Engineer: The target is a bacterial toxin, in a sequence that may be just one domain of it, and the binder is a nanobody. Residues are numbered sequentially along each chain, not by an antibody scheme.
Target sequence: MRNKRIEFNTEKNDWLKKERGISFEEVIRAIESEAGLLDDVQHSLHKHQHVFVINMRGYAYNVPYVEDEEKIFLKTAYPSRKAKKIYKLK
Starting nanobody: QVQLQESGGGLVQAGGSLRLSCAASGTTSSIIEMGWYRQAPGKEREFVATIYSNGFTKYADSVKGRFTISRDNAKNTVYLQMNSLKPEDTAVYYCAVDVLPSLNEYYWGQGTQVTVSS

Predicted complex (target, then binder):
């Protein structure tokens, strides 16, 4: 088992809870589950970042992140209509 | 509204050093990421270095070991210490910040010129 420590900004997490009804804790559970993690790709604009594509509650989310050998830092999470279609989610 | 002010650019001989600063104002929200991009004439803007709110840093391969990024959270200021400068480091350096409520989009500074002569 090789799970890097996953970190995030707590003020951003509070914003996600209030404004989107989601949390980084929920995002982490999806990333760490085999059924929840749909893809892991390089960010198209910010090439030093990667994006987890996850399934949460039947919807696809993009989760931009950066990593080193020991840690992952999650920047945000937002729904993705494109990923929903690609992975045939409802 | 967020305002960014870069400083510290200039002309320096190859092998020399410069220290860039970028102060962010106009926000009370947490700044998720502060960093630097650069653009040389005729080239696309490219990533240089960034630092995240947890202290994590990322560097472009071309600057690793020569450049060091740091931030002063009390001043909302990011610094780029540039050592062992090469002529290919010549570019306009832009400050970029990601701050709430952004969804991973940057606010950009006006840029500061760095010129490295041989």
């Amino acid at each position: 088992m090789r799970n890097k420590r996953i970190e995030f900004n707590t003020e951003k997490n509070d914003w996600l809870k209030k404004e989107r009804g989601i949390s980084f804790e929920e995002v982490i559970r999806a990333i760490e589950s085999e059924a929840g993690l749909l893809d892991d790709v390089q960010h198209s604009l910010h090439k030093h970042q990667h994006v987890f594509v996850i399934n949460m509650r039947g919807y696809a989310y993009n989760v931009p992140y950066v990593e080193d050998e020991e840690k992952i830092f999650l920047k945000t999470a937002y729904p993705s209509r494109k990923a929903k279609k690609i992975y045939k989610l409802k | 509204q967020v305002q960014l002010q870069e400083s510290g650019g200039g002309l320096v001989q190859a092998g020399g050093s410069l220290r860039l600063s970028c102060a962010a104002s106009g926000t009370t929200s947490s700044i998720i990421e502060m960093g630097w991009y650069r653009q040389a004439p005729g080239k696309e803007r490219e990533f240089v270095a960034t630092i995240y709110s947890n202290g994590f840093t990322k560097y472009a391969d071309s600057v690793k070991g020569r450049f060091t990024i740091s931030r002063d959270n009390a001043k909302n200021t990011v610094y780029l210490q540039m050592n062992s400068l090469k002529p290919e480091d010549t570019a306009v350096y832009y400050c970029a910040v990601d701050v709430l409520p952004s969804l991973n989009e940057y606010y950009w500074g006006q840029g500061t010129q760095v010129t490295v002569s041989s």

Analyst: Structures and outcomes alike are computed: each swap's effect comes from comparing how a structure prediction model rates the interfaces, and nothing here is measured.

Engineer: The starting design is the current lead, then. The first variant is Y106D, in CDR3. What does the model make of it?

Analyst: Y106D is far less likely to bind, by the model, so the starting design stays the lead. Y106 packs against the target's H46 and hydrogen-bonds to its Q49. With aspartate there, the model no longer settles on a placement it trusts, so the new contacts can't be read. A likely reason is the loss of the large aromatic ring, which a short acid can't replace against H46.

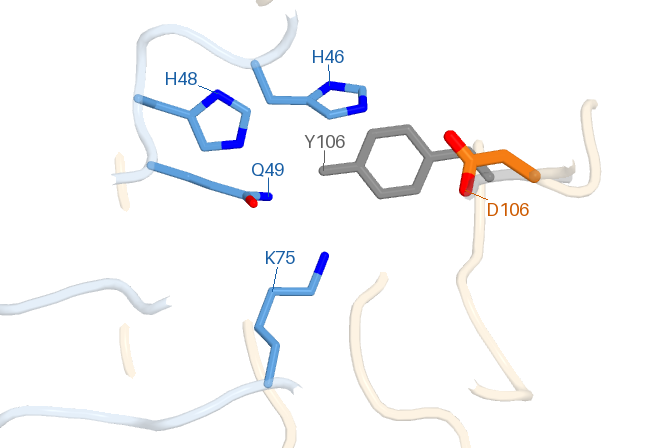
Close-up of Y106D, with the old side chain in gray, the new one in orange and the target's H46, H48, Q49 and K75 in blue. These views use one predicted model apiece and draw its polar contacts as dashes; the discussion ignores those that don't recur across predictions.

Engineer: Next is L103R, also in CDR3. It trades a greasy side chain for a long, positively charged one.

Analyst: Predicted binding is essentially unchanged, and the lead stays as it is. L103 packs on the target's W15 and R20. The arginine sits close to R20, a like charge, but it also packs on the target's Y78, and its side chain hydrogen-bonds to the backbone of P79. Perhaps the new contacts offset the unfavorable pairing of two positive charges.

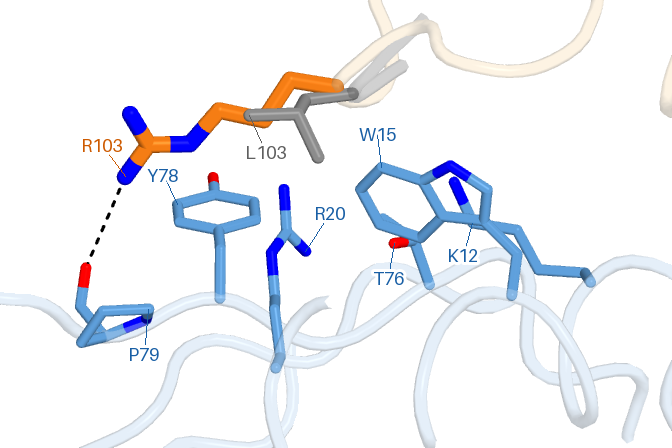
Close-up of L103R beside the target's K12, W15, R20, T76, Y78 and P79.

Engineer: Still in CDR3, L100V trims a leucine to a slightly smaller valine. How does that variant fare?

Analyst: It is a better predicted binder than the starting design, and L100V is carried forward. L100 packs on E11, K12 and W15, along one of the target's helices. V100 keeps all three contacts, and its backbone adds a hydrogen bond to K12. There is a cost elsewhere: the binder's S30 loses its hydrogen bond to N9 and its packing on E11. The smaller side chain may simply fit this spot better, though the contacts alone don't prove it.

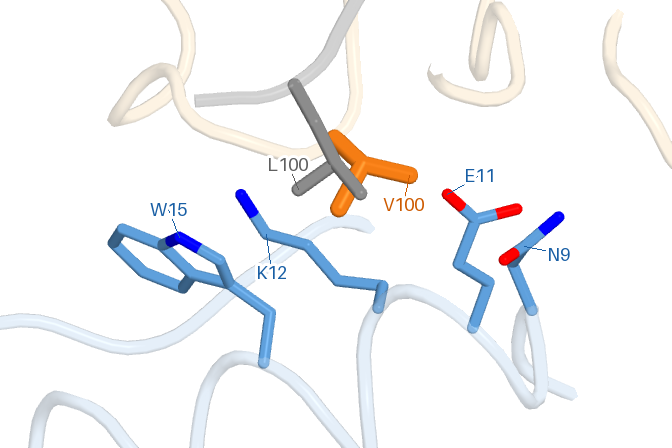
Close-up of L100V against the target's N9, E11, K12 and W15.

Engineer: So the current lead now carries V100. The same position is changed again, this time to a much larger aromatic: V100W.

Analyst: That one is far less likely to bind, by the model, and V100 stays. The tryptophan still packs on E11, K12 and W15, but the backbone hydrogen bond from position 100 to K12 is gone. So is the one from S102, and L103 no longer packs on W15. N104 and Y106 each gain a hydrogen bond, to H46 and H48 respectively, without rescuing the prediction. The likeliest reading is that the side chain is too bulky here and disturbs its neighbors in the loop.

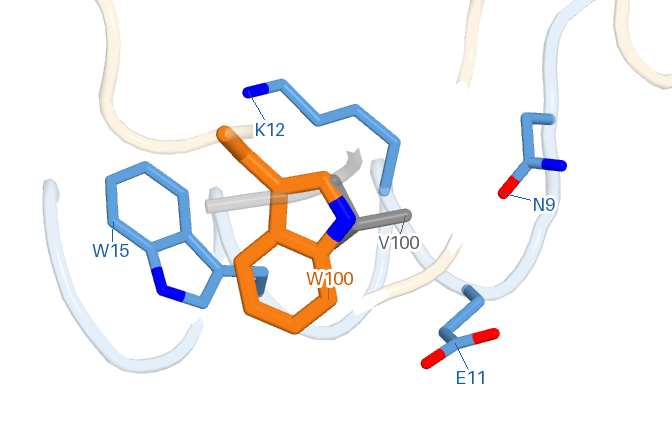
Close-up of V100W, with the target's N9, E11, K12 and W15 drawn.

Engineer: Back to position 103, where the lead still has its leucine. The swap is L103E.

Analyst: Predicted binding is improved, so L103E joins L100V in the lead. In this lead, L103 packs on the target's W15, R20 and Y78. E103 instead forms salt bridges with K12 and R20, hydrogen-bonds to T76, and still packs on W15 and T76. S30 also regains its contacts with N9 and E11, while P101 lets go of W15 and S102 loses its backbone hydrogen bond to K12. The plausible driver is charge: an acid is well matched to a patch holding a lysine and an arginine.

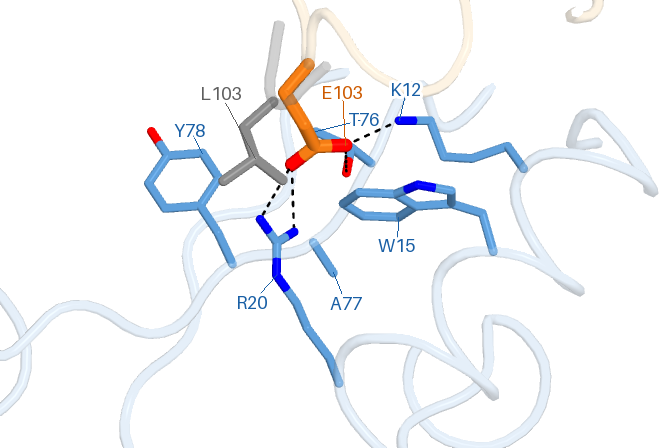
Close-up of L103E, with the target's K12, W15, R20, T76, A77 and Y78.

Engineer: Now CDR1. E33K reverses the charge at position 33.

Analyst: E33K is a far poorer predicted binder, and E33 is kept. In the lead, E33 makes a salt bridge to the target's K75, packs against it, and hydrogen-bonds to H48. With lysine in its place the model finds no placement of the complex that it trusts. Putting a positive charge where the target already offers K75 probably turns an attraction into a repulsion.

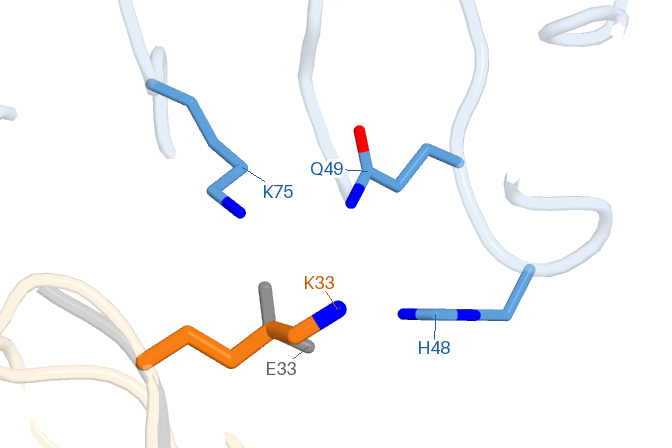
Close-up of E33K, laid onto the earlier design's pose, near the target's H48, Q49 and K75.

Engineer: Position 103 again, now glutamate in the lead. E103W replaces the acid with a large aromatic.

Analyst: By the model it is less likely to bind, so E103 stays. W103 packs on R20 and Y78, but both salt bridges disappear, along with the contacts to W15 and T76. Some neighbors gain: P101 packs on W15, S102 recovers its backbone hydrogen bond to K12, and N104 packs on P64. Those gains apparently don't make up for the lost charge pairing.

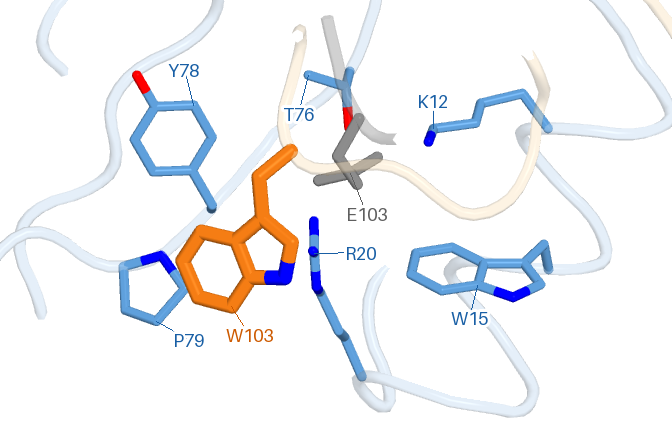
Close-up of E103W with the target's K12, W15, R20, T76, Y78 and P79.

Engineer: Moving to CDR2, F56M swaps an aromatic ring for a flexible, unbranched side chain.

Analyst: Predicted binding is improved, and F56M becomes part of the lead. F56 lies over V66, E67, D68 and K71 of the target. M56 keeps all four and also reaches F73, while Y106 gives up a hydrogen bond to H48. A slimmer, more flexible greasy chain may settle more easily among these mixed neighbors.

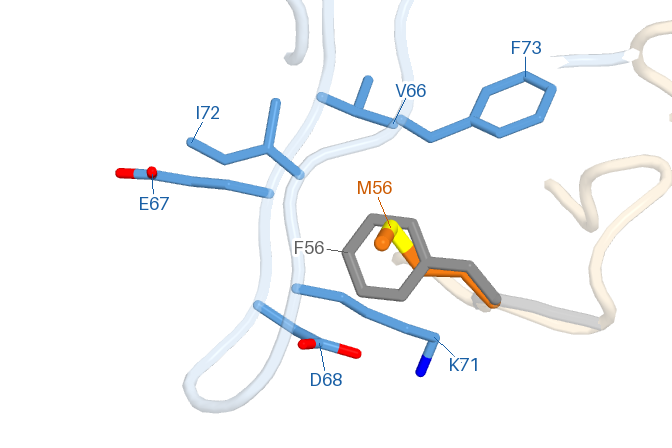
Close-up of F56M on the target's V66, E67, D68, K71, I72 and F73.

Engineer: The lead now has V100, E103 and M56. The next variant is I32F, in CDR1.

Analyst: I32F is far less likely to bind, by the model, and I32 remains. I32 packs on the target's N9, K12 and F73. The phenylalanine keeps N9 and F73 but exchanges K12 for K75. Around it, S30 loses its hydrogen bond to N9 and its packing on E11, and E33 loses its hydrogen bond to H48. A few new contacts form, including K58 against H48, yet the prediction still falls sharply. The ring is probably too large for this place.

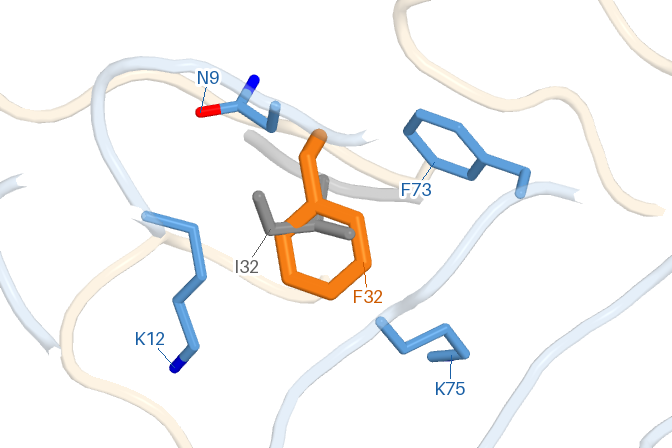
Close-up of I32F near the target's N9, K12, F73 and K75.

Engineer: Position 33 once more: E33P.

Analyst: This is a far poorer predicted binder, and the lead is unchanged. Proline has no charge to pair with K75 and no polar side chain to hydrogen-bond to H48. As with the lysine, the model offers no pose it trusts, so what replaces those contacts is unknown. Losing the acid is the simplest explanation.

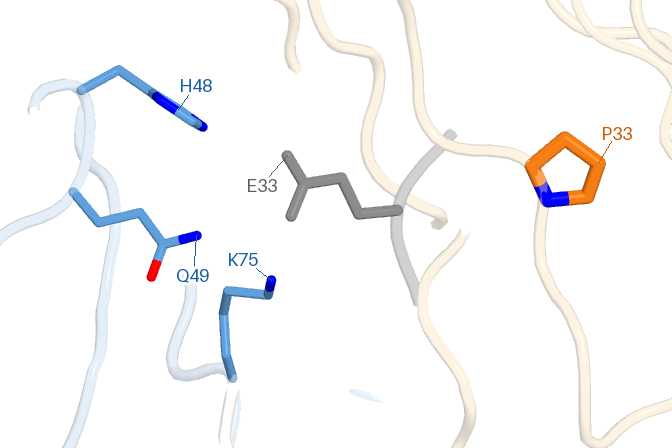
Close-up of E33P, laid onto the earlier design's pose, with the target's H48, Q49 and K75.

Engineer: Y52T, in CDR2, shrinks a tyrosine to a small polar residue.

Analyst: Predicted binding is about the same, so Y52 is kept. That is notable, because Y52 hydrogen-bonds to the target's H48 and packs on V66, F73 and K75, while T52 retains only F73. Nearby residues pick up contacts: I32 packs on K75, E33 hydrogen-bonds to Q49, and T50 packs on H48. They may compensate for the lost bulk.

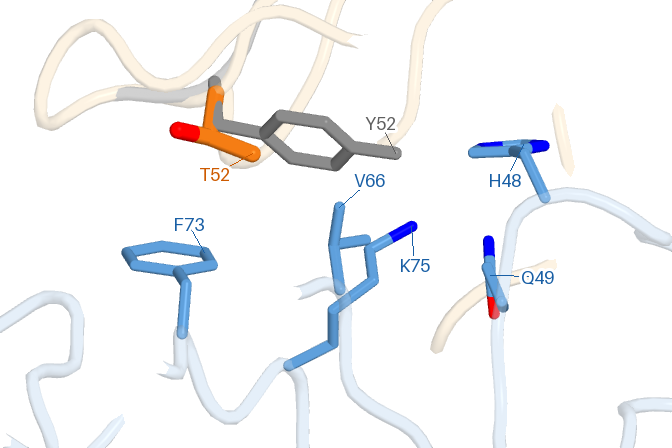
Close-up of Y52T, with the target's H48, Q49, V66, F73 and K75.

Engineer: S29K, in CDR1, introduces a positive charge.

Analyst: The model sees no real difference, and S29 stays. S29 only grazes the target's E11, and so does K29. Opposite charges could attract here, but no salt bridge is predicted, which probably explains why little changes.

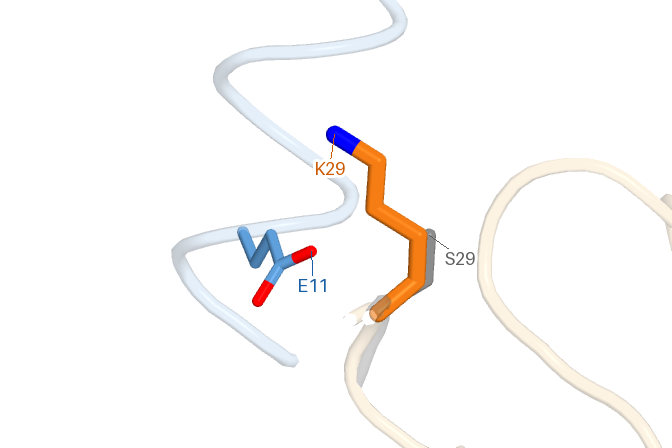
Close-up of S29K near the target's E11.

Engineer: Position 103 gets another test with E103P.

Analyst: Predicted binding is reduced, and E103 holds its place. The salt bridges to K12 and R20 go, as do the contacts with W15 and T76, leaving proline with only a marginal touch on R20. E33 and N104 also stop packing on K75, and N104 loses its backbone hydrogen bond to H46. S102 gains one to K12. The inference matches the tryptophan result: without an acid, the pairing with the target's basic residues is lost.

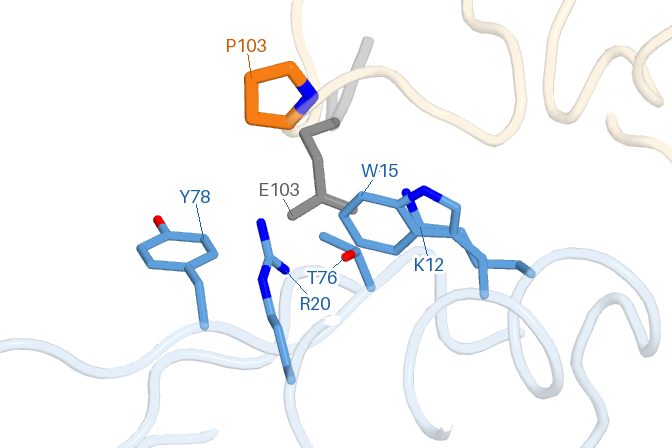
Close-up of E103P beside the target's K12, W15, R20, T76 and Y78.

Engineer: What about E33L, which is close to glutamate in size but has no charge?

Analyst: It is less likely to bind, by the model, though the drop is not as steep as with lysine or proline. L33 makes only slight contact with K75, and the salt bridge and the hydrogen bond to H48 are gone. Y52 also loses its hydrogen bond to H48, and N104 loses those to H46 and Q49. Similar bulk without the charge appears to be a poor substitute, and E33 stays in the lead.

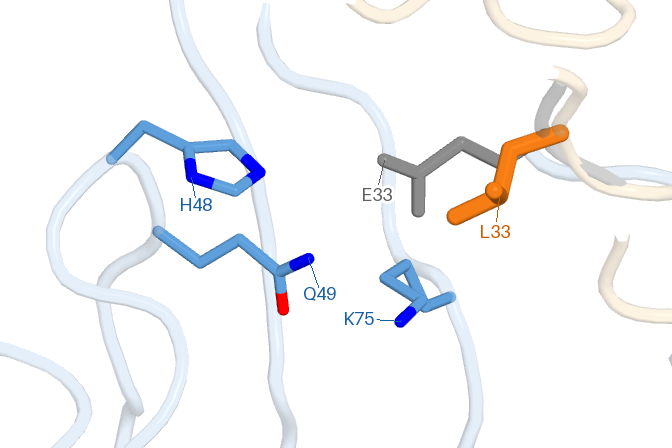
Close-up of E33L, with the target's H48, Q49 and K75.

Engineer: V99D puts an acid in CDR3, next to the valine at 100.

Analyst: Predicted binding is roughly level with the lead, which keeps V99. Both side chains come only marginally near the target's K12, and the aspartate forms no salt bridge with it. Elsewhere E33 gains a hydrogen bond to Q49 and M56 loses its packing on F73. The position is probably too peripheral for its charge to matter much.

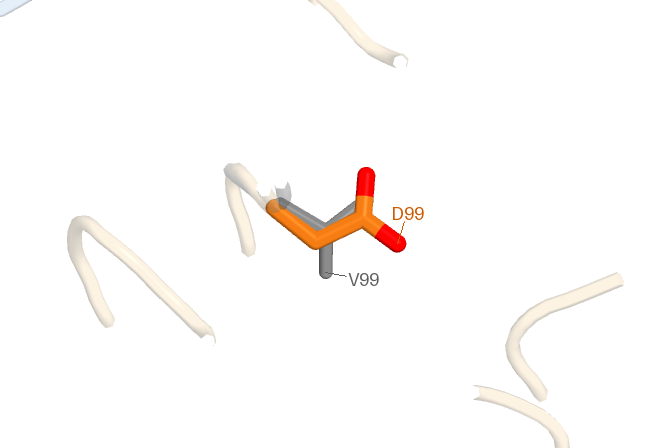
Close-up of V99D, where no target residue is close enough to be drawn.

Engineer: M56W returns to CDR2 with the largest aromatic.

Analyst: M56W is a far poorer predicted binder, so M56 is retained. The contacts only partly account for this. W56 still packs on V66, E67, D68 and K71, and even adds a hydrogen bond to D68, losing only F73. Excess bulk is a reasonable suspicion, but the contact list doesn't show it directly.

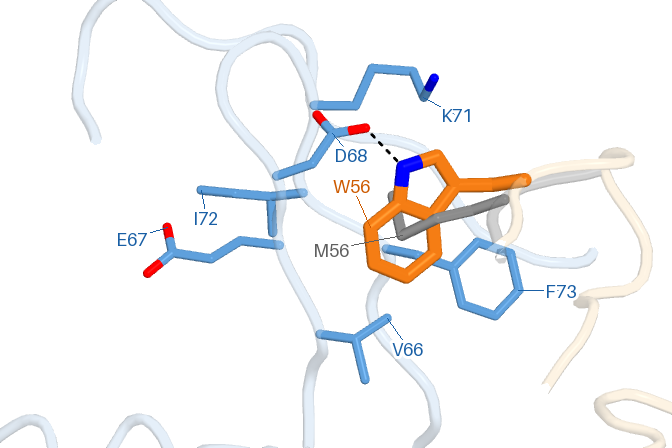
Close-up of M56W over the target's V66, E67, D68, K71, I72 and F73.

Engineer: S29F tries a large aromatic at the position where lysine was tested.

Analyst: No meaningful change is predicted, and S29 stays. The serine's faint contact with E11 gives way to no lasting contact at all. A side chain that doesn't engage the target would be expected to have little effect.

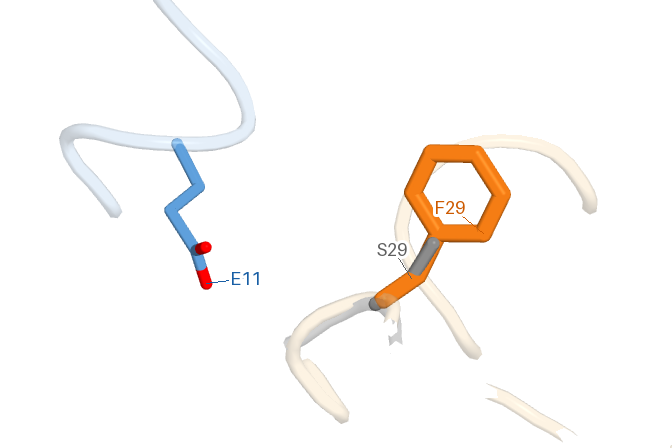
Close-up of S29F, with the target's E11.

Engineer: I32V makes the CDR1 isoleucine slightly smaller.

Analyst: The variant and the lead are about equally likely to bind, by the model, and I32 is kept. V32 still packs on N9 and F73 but gives up K12. Valine is similarly greasy and compact, which probably lets it stand in for isoleucine.

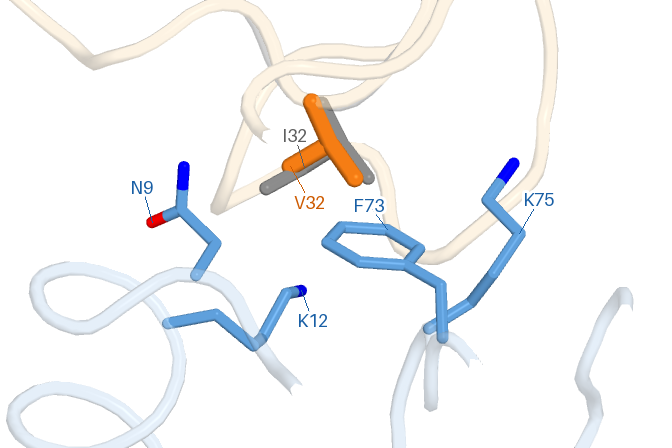
Close-up of I32V near the target's N9, K12, F73 and K75.

Engineer: And E103D, which keeps the acid but shortens its side chain?

Analyst: Predicted binding stays about the same, and the lead keeps E103. D103 reproduces every contact: salt bridges with K12 and R20, packing on W15 and T76, and the hydrogen bond to T76. Y106 also gains a hydrogen bond to H48. Keeping the negative charge seems to be enough here, even on a shorter side chain.

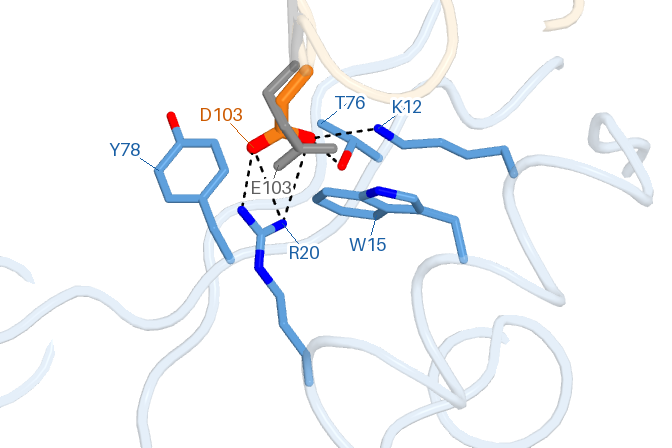
Close-up of E103D, with the target's K12, W15, R20, T76 and Y78.

Engineer: Which design comes out best overall?

Analyst: The one carrying L100V + L103E + F56M. It is far more likely to bind than the starting nanobody, by the model, and each of the three swaps improved the prediction when it was added.
Best design: QVQLQESGGGLVQAGGSLRLSCAASGTTSSIIEMGWYRQAPGKEREFVATIYSNGMTKYADSVKGRFTISRDNAKNTVYLQMNSLKPEDTAVYYCAVDVVPSENEYYWGQGTQVTVSS

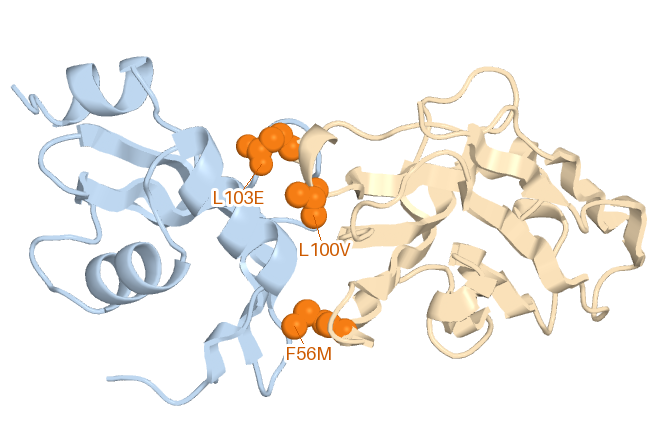
The whole final complex, with the target in pale blue, the binder in pale orange and the side chains that differ from the start as orange spheres.

Engineer: What does this target want from a binder?

Analyst: The predictions favor acids facing its basic residues. At position 33, glutamate pairs with the target's K75, and lysine, proline and leucine all do worse. At 103, glutamate or aspartate pairs with K12 and R20. Tryptophan and proline are poorer there, and arginine was no better than the original leucine when tested in the starting design.

They also favor greasy side chains of modest size. Position 100 prefers valine to leucine against E11, K12 and W15, and tryptophan is much worse. Position 32 accepts isoleucine or valine beside N9 and F73, but not phenylalanine. Position 56, over V66, E67, D68 and K71, prefers methionine to phenylalanine and does badly with tryptophan. Bulk is the likely common problem, though that remains an inference.

Large aromatics are not always unwelcome. Y106, beside H46, looks important, although aspartate is the only replacement tried. Y52 makes many contacts, yet threonine is predicted to do about as well, so a long contact list doesn't prove that a residue is essential.

Positions 29 and 99 sit at the edge and tolerate the swaps tried, so they offer little obvious leverage. D98 and N104 both contact K75 in the final model, but neither was varied, so their importance is untested. The advice, then, is to keep the acids at 33 and 103, keep 32, 56 and 100 greasy but not bulky, and avoid placing positive charge opposite K75. Whether any of these designs really binds is still unknown.